The target was a leucine-rich repeat domain-containing protein from Streptomyces.

Target sequence: MLEYLVLDNTDVVDLQPLRELRCLTFLSAAGTDVLDIADVPESLEQLSLSQTKVSDIARVRSLTSLRRINLDYAPVRDLRPLSDVPTLKYVSLLQAQAGIPEDLELRGVEVNYRSWPAW

Starting nanobody, numbered sequentially along the chain: QVKLEESGGGLVQAGGSLRLSCAASERRVSRNAMAWFRQAPGAEREFVAVIILILGLTYYADSVKGRFTISRDNAKVTVYLQMNNLKREDTAVYFCAVLRNLDRPNIPENMDYWGQGTQVTVSS

This is the structural model for those sequences.
Amino acid sequence: MLEYLVLDNTDVVDLQPLRELRCLTFLSAAGTDVLDIADVPESLEQLSLSQTKVSDIARVRSLTSLRRINLDYAPVRDLRPLSDVPTLKYVSLLQAQAGIPEDLELRGVEVNYRSWPAW
Amino acid sequence: QVKLEESGGGLVQAGGSLRLSCAASERRVSRNAMAWFRQAPGAEREFVAVIILILGLTYYADSVKGRFTISRDNAKVTVYLQMNNLKREDTAVYFCAVLRNLDRPNIPENMDYWGQGTQVTVSS
Repeated sequence: MLEYLVLDNTDVVDLQPLRELRCLTFLSAAGTDVLDIADVPESLEQLSLSQTKVSDIARVRSLTSLRRINLDYAPVRDLRPLSDVPTLKYVSLLQAQAGIPEDLELRGVEVNYRSWPAW
Repeated sequence: QVKLEESGGGLVQAGGSLRLSCAASERRVSRNAMAWFRQAPGAEREFVAVIILILGLTYYADSVKGRFTISRDNAKVTVYLQMNNLKREDTAVYFCAVLRNLDRPNIPENMDYWGQGTQVTVSS
């Protein structure tokens, strides 16, 4: 059973084939044209969507094992679904396009945030 | 392999304007950043401007802020550099570049692909 999958910088758009990977704990689709994460498996512990076109992250509410998510440079306009993921320990939000829910830091979630390049 | 084609360079009088274009050969570049750098004779390549294509966010070197505008046409994976109020100090070869890892986009060594450059000459 596949537990670890990296699709980074490929031409992948459709994640529907992944819905059957019930043992998958790590998925990175960074630098792809992925728009929709409805089909990512609920078993995921780590999910990277950095530099994707994902804007709607409501699916994370179903990811009952999710500990770490990377949304750097993604056009997510509503981050509130992250508040509904009790297992979450870390989120990366470089150039976040929406307000970061205050409850995350209060619960001890590590939030990696930078709105300006440091140059 | 991504190819970058710059155009729009030329000779212009001080105070004038030019618009540079850079077209990328691959649609996947839309997931990256594109930048303009410039190099005057005898100098190192210096950062001018960058656009994060997914977000449309732009950043500028202090020396060009308020005079230059970087913009995009995502339908063609093309970026533009509108250069207004040009000064003799802006004379350089202007290079388009692509950056896939969006950390520190102002460092030339971090660029993944470079165009061949287009000459801009500002006369007084």

All the structures and effects on binding described here came from a prediction model, not from experiments.

The first trial, R28N+P105Q, was predicted to destabilize the complex severely. In the starting binder, R28 in CDR1 only grazed target D11, while P105 in CDR3 rested against target W119. The model could not place the variant reliably, so there were no new contacts to read, and neither change could be singled out. The starting design remained the parent, the best design so far and the base for the next trial.

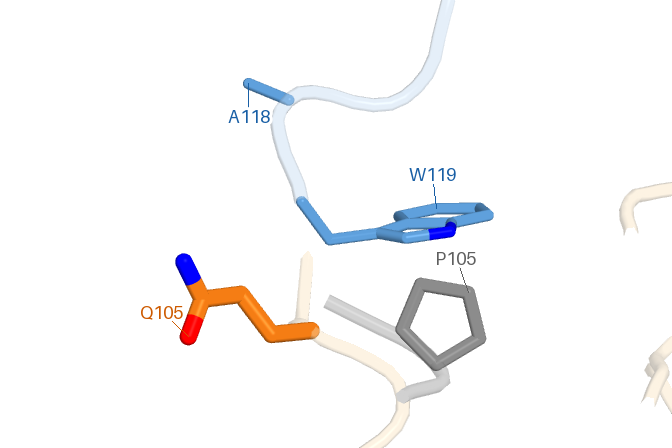
P105Q near target A118 and W119, with the variant laid onto the earlier pose, the old side chain in gray, the new one in orange and target residues in blue. Dashes in these pictures mark polar contacts in a single prediction; the description keeps to bonds found in a majority of the models.

S30I+R100F also came out far behind in the prediction. Binder S30 in CDR1 had lain at the fringe of target D33 and K53, and R100 in CDR3 had hydrogen-bonded through its backbone to target Q51. Hydrophobic side chains may have been ill suited to these polar surroundings, but with no trustworthy pose that remained a guess.

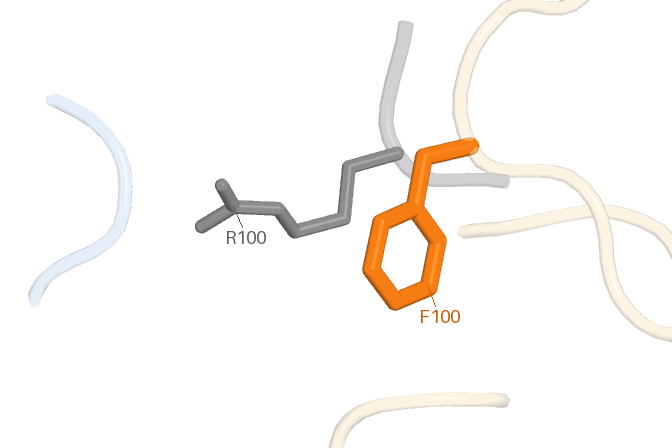
R100F, with no target residue close enough to be drawn.

R100N alone was less likely to bind, by the model. Asparagine could in principle make the same backbone bond to target Q51, yet the variant's placement was again uncertain. The old contact did not explain the loss, and the parent stayed.

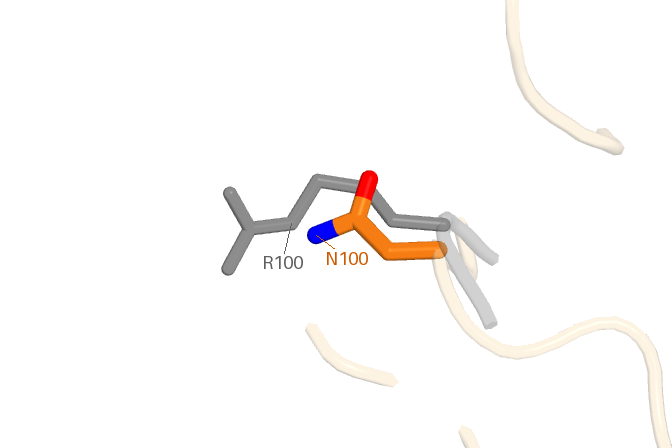
R100N, with no target residue near enough to appear.

Y59H, in CDR2, was expected to enhance affinity. The tyrosine had hydrogen-bonded to target Q95 and packed against W116, P117 and W119. Histidine gave up the bond but kept the packing. Binder L57 gained contact with target A96 and W116, and binder I54 moved from target Q51 to K53, while binder R31 lost its links to target T10 and D11. The smaller ring may have let CDR2 settle more comfortably beside the target's tryptophan-rich tail. This variant became the parent.

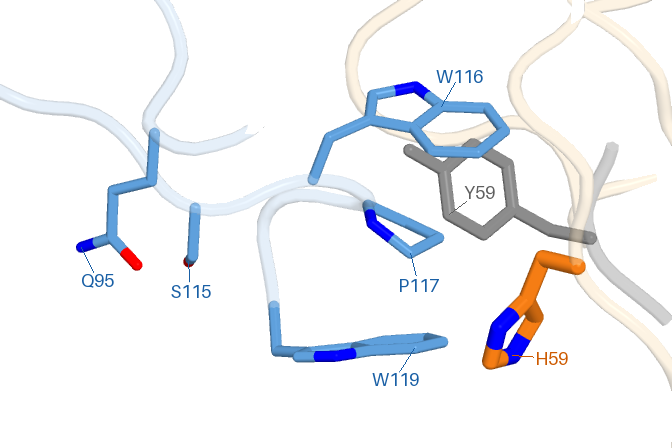
Y59H with target Q95, S115, W116, P117 and W119.

With D103L+P105V, the model predicted a much less stable complex. In the parent's CDR3, D103 formed a salt bridge with target R114, hydrogen-bonded to Y73 and contacted A118, while P105 lay against target P117. Leucine could not supply those polar side-chain interactions, a plausible cost, although the variant had no reliable pose and the valine might also have contributed.

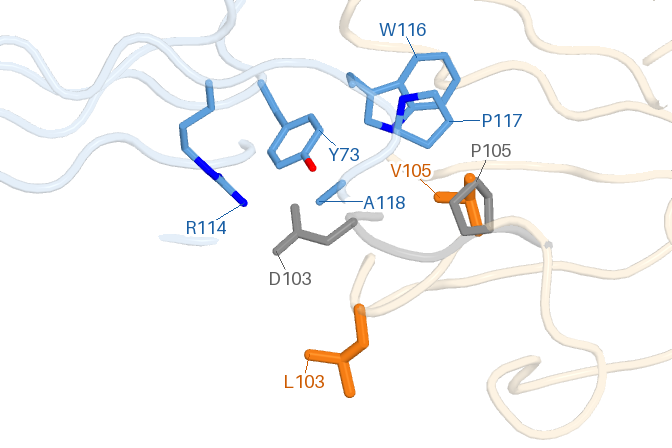
D103L+P105V laid onto the earlier pose, with target Y73, R114, W116, P117 and A118.

P105Q by itself fell far behind the parent in the prediction. Where proline had touched target P117, glutamine found no consistent partner. Target W119 now met binder F37, F47 and V50, while binder H59 lost target P117 and W119, and binder L57 lost target A96. This suggested a rearranged interface whose new contacts did not repay the loss of CDR2 packing.

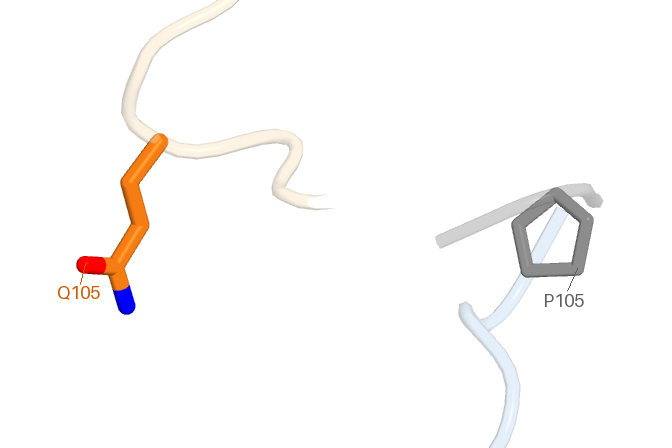
P105Q, with the old binder laid onto the new pose and no target residue close enough to be drawn.

P105Q+N106V was predicted to stabilize the complex. This time binder Q105 packed against target A118 and W119 and hydrogen-bonded to the W119 backbone. Binder position 106 switched from target W119 to P117, a nonpolar ring well suited to valine. Binder R31 gained a bond to the backbone of target T32, though some contacts with target W116 and Y73 were lost. Since only N106V distinguished this trial from the previous one, valine evidently made the difference when glutamine was at 105. Both changes were carried forward.

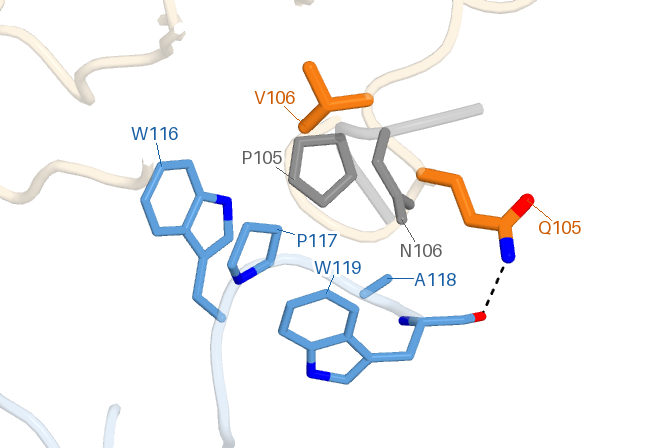
P105Q+N106V with target W116, P117, A118 and W119.

R100N+D103N came out ahead in the prediction and became the next parent. Binder N100 retained the backbone bond to target Q51. Binder N103 still hydrogen-bonded to target Y73 and replaced the salt bridge to R114 with a hydrogen bond, so a negative charge did not seem essential there. Binder N32 gained a bond to target Q51, while binder R31 shed some packing. R100N had fared poorly on the starting design, so its effect may have depended on context, but neither change could be credited separately.

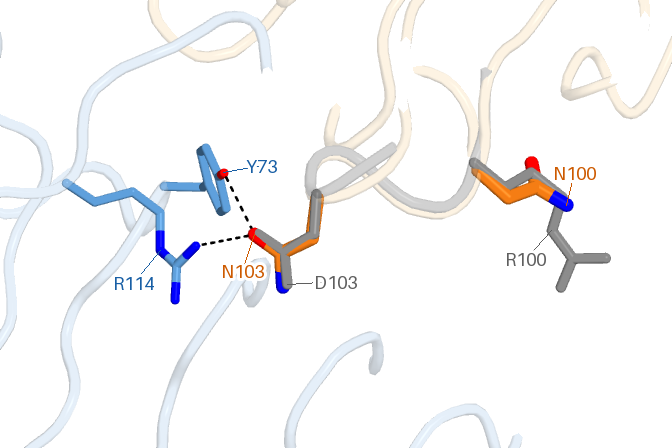
R100N+D103N with target Y73 and R114.

R28H was expected to reduce affinity sharply. The binder's arginine had only brushed target D33, and histidine made no lasting contact, while binder L55 picked up target Q97. Arginine might have offered a longer-range attraction to this acidic patch, but the contacts hardly accounted for so large a drop.

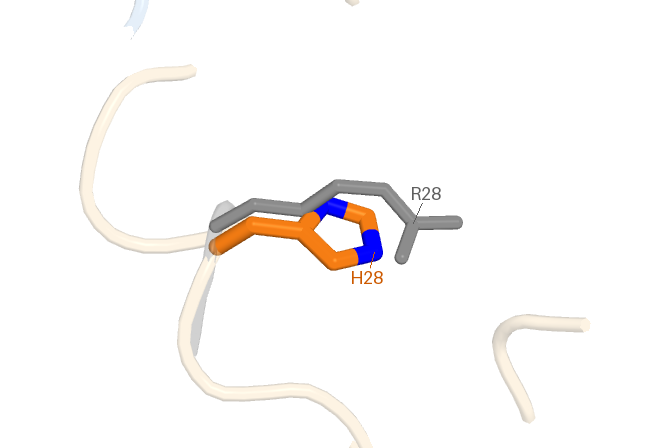
R28H, with the old binder laid onto the new pose and no target residue within drawing range.

The model judged T58D+L102V less likely to bind. Position 58 in CDR2 skimmed target W116 before and after. In CDR3, V102 kept leucine's packing against target Q51 and Y73, but its backbone exchanged a bond to Y73 for one to W116. Branching close to the backbone may have shifted the loop, or the new charge at 58 may have been unwelcome. A new salt bridge from binder R28 to target D11 did not compensate.

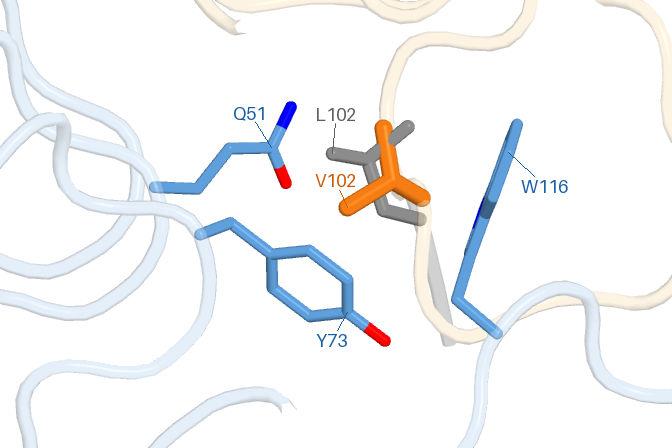
L102V with target Q51, Y73 and W116.

L57Y+N100Q was predicted to destabilize the complex. Binder L57 had nestled among target L94, A96 and W116, and the bulkier tyrosine lost A96, perhaps fitting this hydrophobic patch less well. Binder Q100 kept the backbone bond to target Q51, but in CDR1, R31 lost its bond to target T32 and N32 lost its bond to target Q51. Either change could have been responsible.

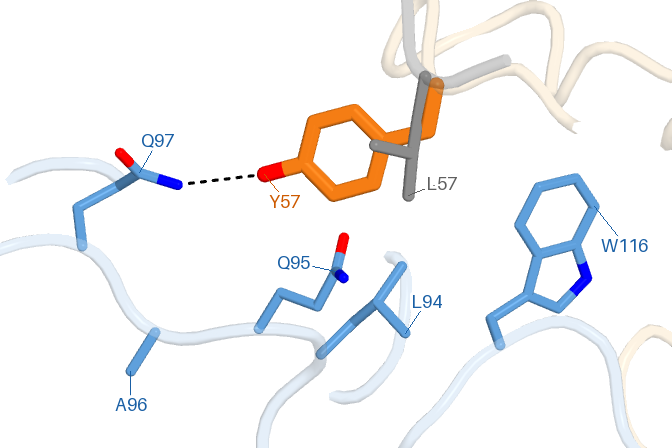
L57Y with target L94, Q95, A96, Q97 and W116.

For I52M+L102I, the prediction again favored the parent. Methionine in CDR2 packed against target Y73 and W116, as isoleucine had. Binder I102 preserved its packing but lost the backbone bonds to target Q51 and Y73, bonding to W116 instead. This echoed V102 and hinted that leucine, which branches farther from the backbone, positioned the loop better, although neither replacement was tested alone.

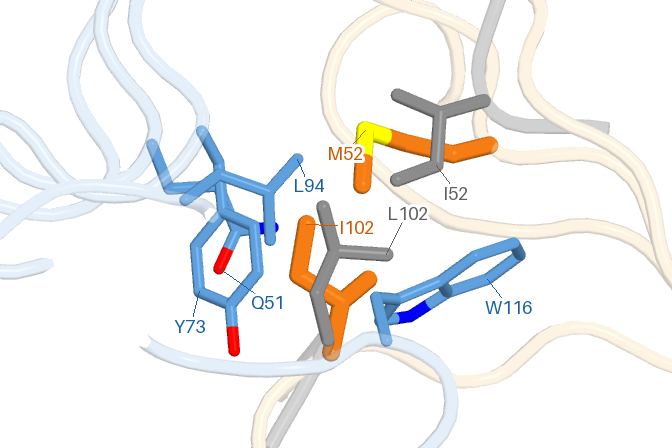
I52M+L102I with target Q51, Y73, L94 and W116.

I54V+N100Q was expected to lower affinity. The smaller valine in CDR2 still touched target K53 and P75, and binder Q100 still bonded to target Q51. Despite gains elsewhere, including a bond from binder S30 to target K53, the bonds from binder R31 to target T32 and from binder N32 to target Q51 disappeared. Both trials containing N100Q shared those losses, suggesting, without proving, that the longer side chain disturbed CDR1.

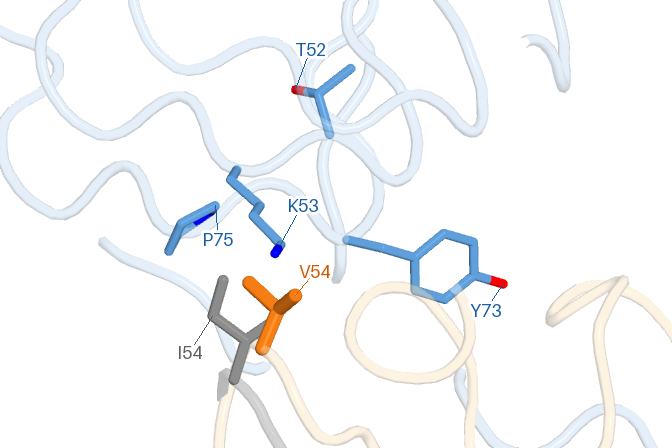
I54V with target T52, K53, Y73 and P75.

I52L+N103L was far less likely to bind, by the model. Binder L52 maintained contact with target Y73 and W116. Binder L103, however, lost asparagine's hydrogen bonds to target Y73 and R114 and made only glancing contact with them and L94. Both trials with leucine at 103 had now fared very poorly. Each included another change, but together they pointed to a need for a polar side chain there.

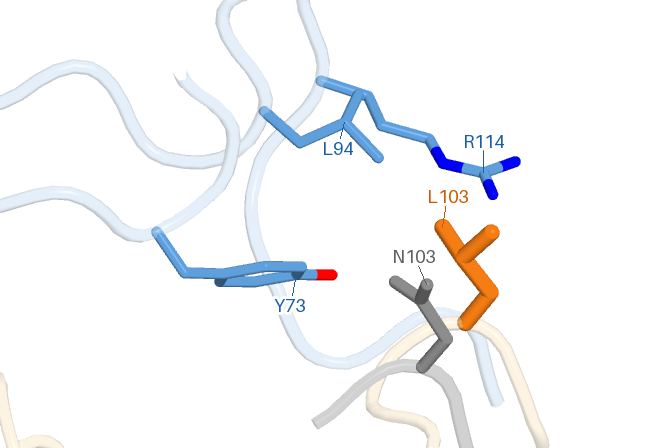
N103L with target Y73, L94 and R114.

T58I came out well behind in the prediction, by a large margin for so peripheral a residue. Threonine and isoleucine alike scarcely reached target W116. Farther away, binder R31, N32 and I54 lost contacts with target T32, Q51 and K53, respectively, while other packing appeared. Threonine may have helped support CDR2, as the local contacts offered no explanation.

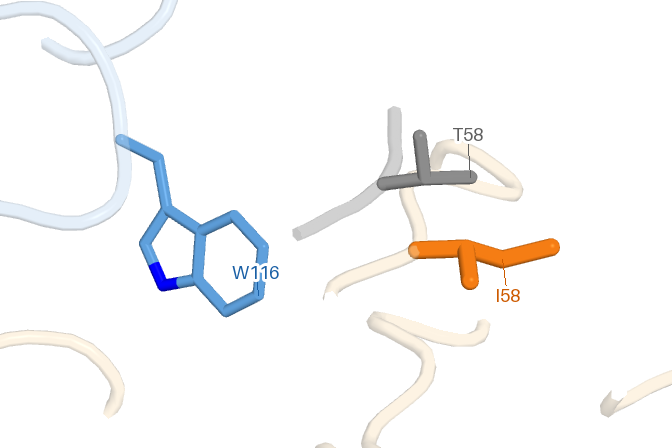
T58I beside target W116.

Q105P, restoring the original proline, left predicted affinity about unchanged. Proline still packed against target W119 but lacked glutamine's bond to its backbone and its contact with A118. Those extra interactions therefore seemed to add little, consistent with V106 having driven the earlier gain. The parent kept Q105.

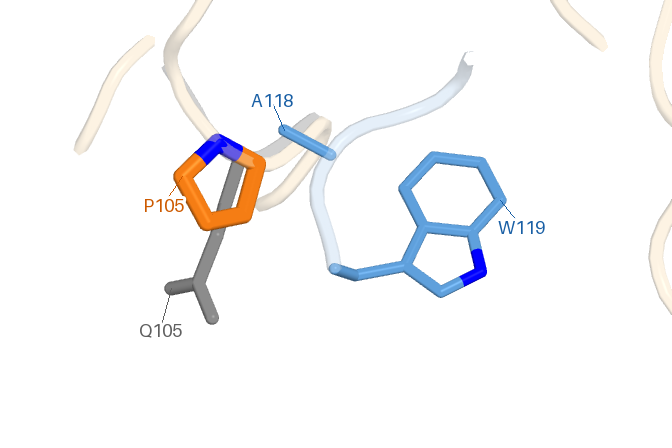
Q105P with target A118 and W119.

N32S was predicted to make the complex less stable. Asparagine in CDR1 had hydrogen-bonded to target Q51, which the shorter serine could barely reach, and neighboring binder R31 lost its bond to the backbone of target T32. The amide's reach appeared to matter, and new contacts from binder S30 and H59 did not make up for it.

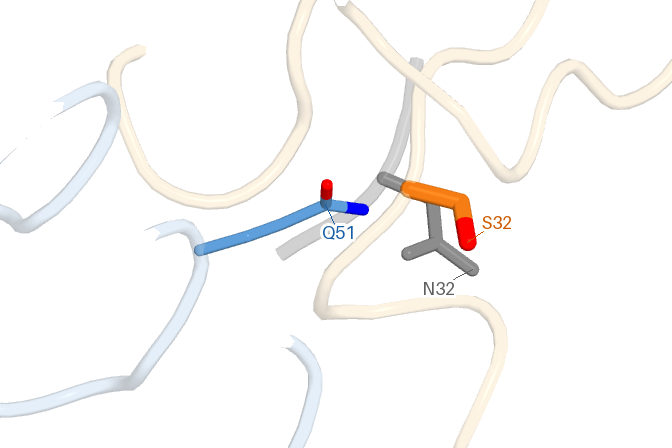
N32S beside target Q51.

The best design overall was thus the parent established by R100N+D103N. It carried Y59H+R100N+D103N+P105Q+N106V, had a confidently modelled interface and came out far ahead of the start in the prediction.

Final sequence: QVKLEESGGGLVQAGGSLRLSCAASERRVSRNAMAWFRQAPGAEREFVAVIILILGLTHYADSVKGRFTISRDNAKVTVYLQMNNLKREDTAVYFCAVLNNLNRQVIPENMDYWGQGTQVTVSS

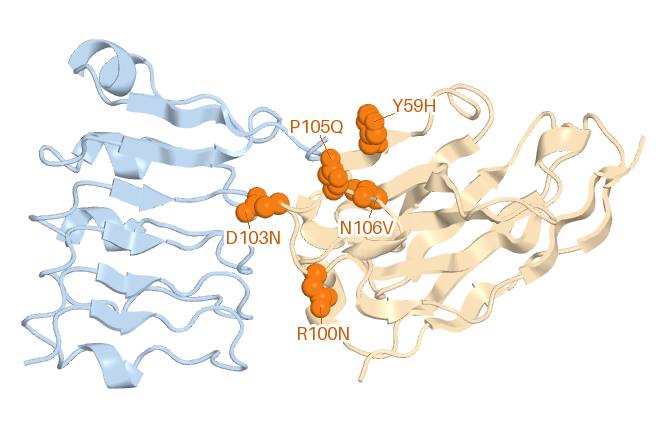
The whole final complex, with the target in pale blue, the binder in pale orange and the side chains that differ from the start as orange spheres.

Taken together, the predictions favored a binder that combined well-placed polar groups with compact hydrophobic packing. On the polar side, binder R31 paired with target D33 and bonded to the backbone of G31 and T32. Target Q51 was a hub, engaging binder N32 and the backbones of R31, N100 and L102. The favored design had asparagine at 32 and 100, leucine at 102, and a hydrogen-bonding side chain at 103 facing target Y73 and R114.

On the nonpolar side, the binder's aliphatic V50, I52, I54, L55 and L57 covered target Y73, P75, L94, A96 and W116. Against the target's tail, the model preferred histidine to tyrosine at binder position 59, and accepted either glutamine or proline at 105 when valine occupied 106.

The predictions argued against shortening binder N32, placing glutamine at 105 while N106 remained, and replacing R28 or T58 simply because they made little contact. Less certainly, since these changes came in pairs, they also disfavored leucine at 103, valine or isoleucine at 102, glutamine at 100 and a bulky aromatic at 57.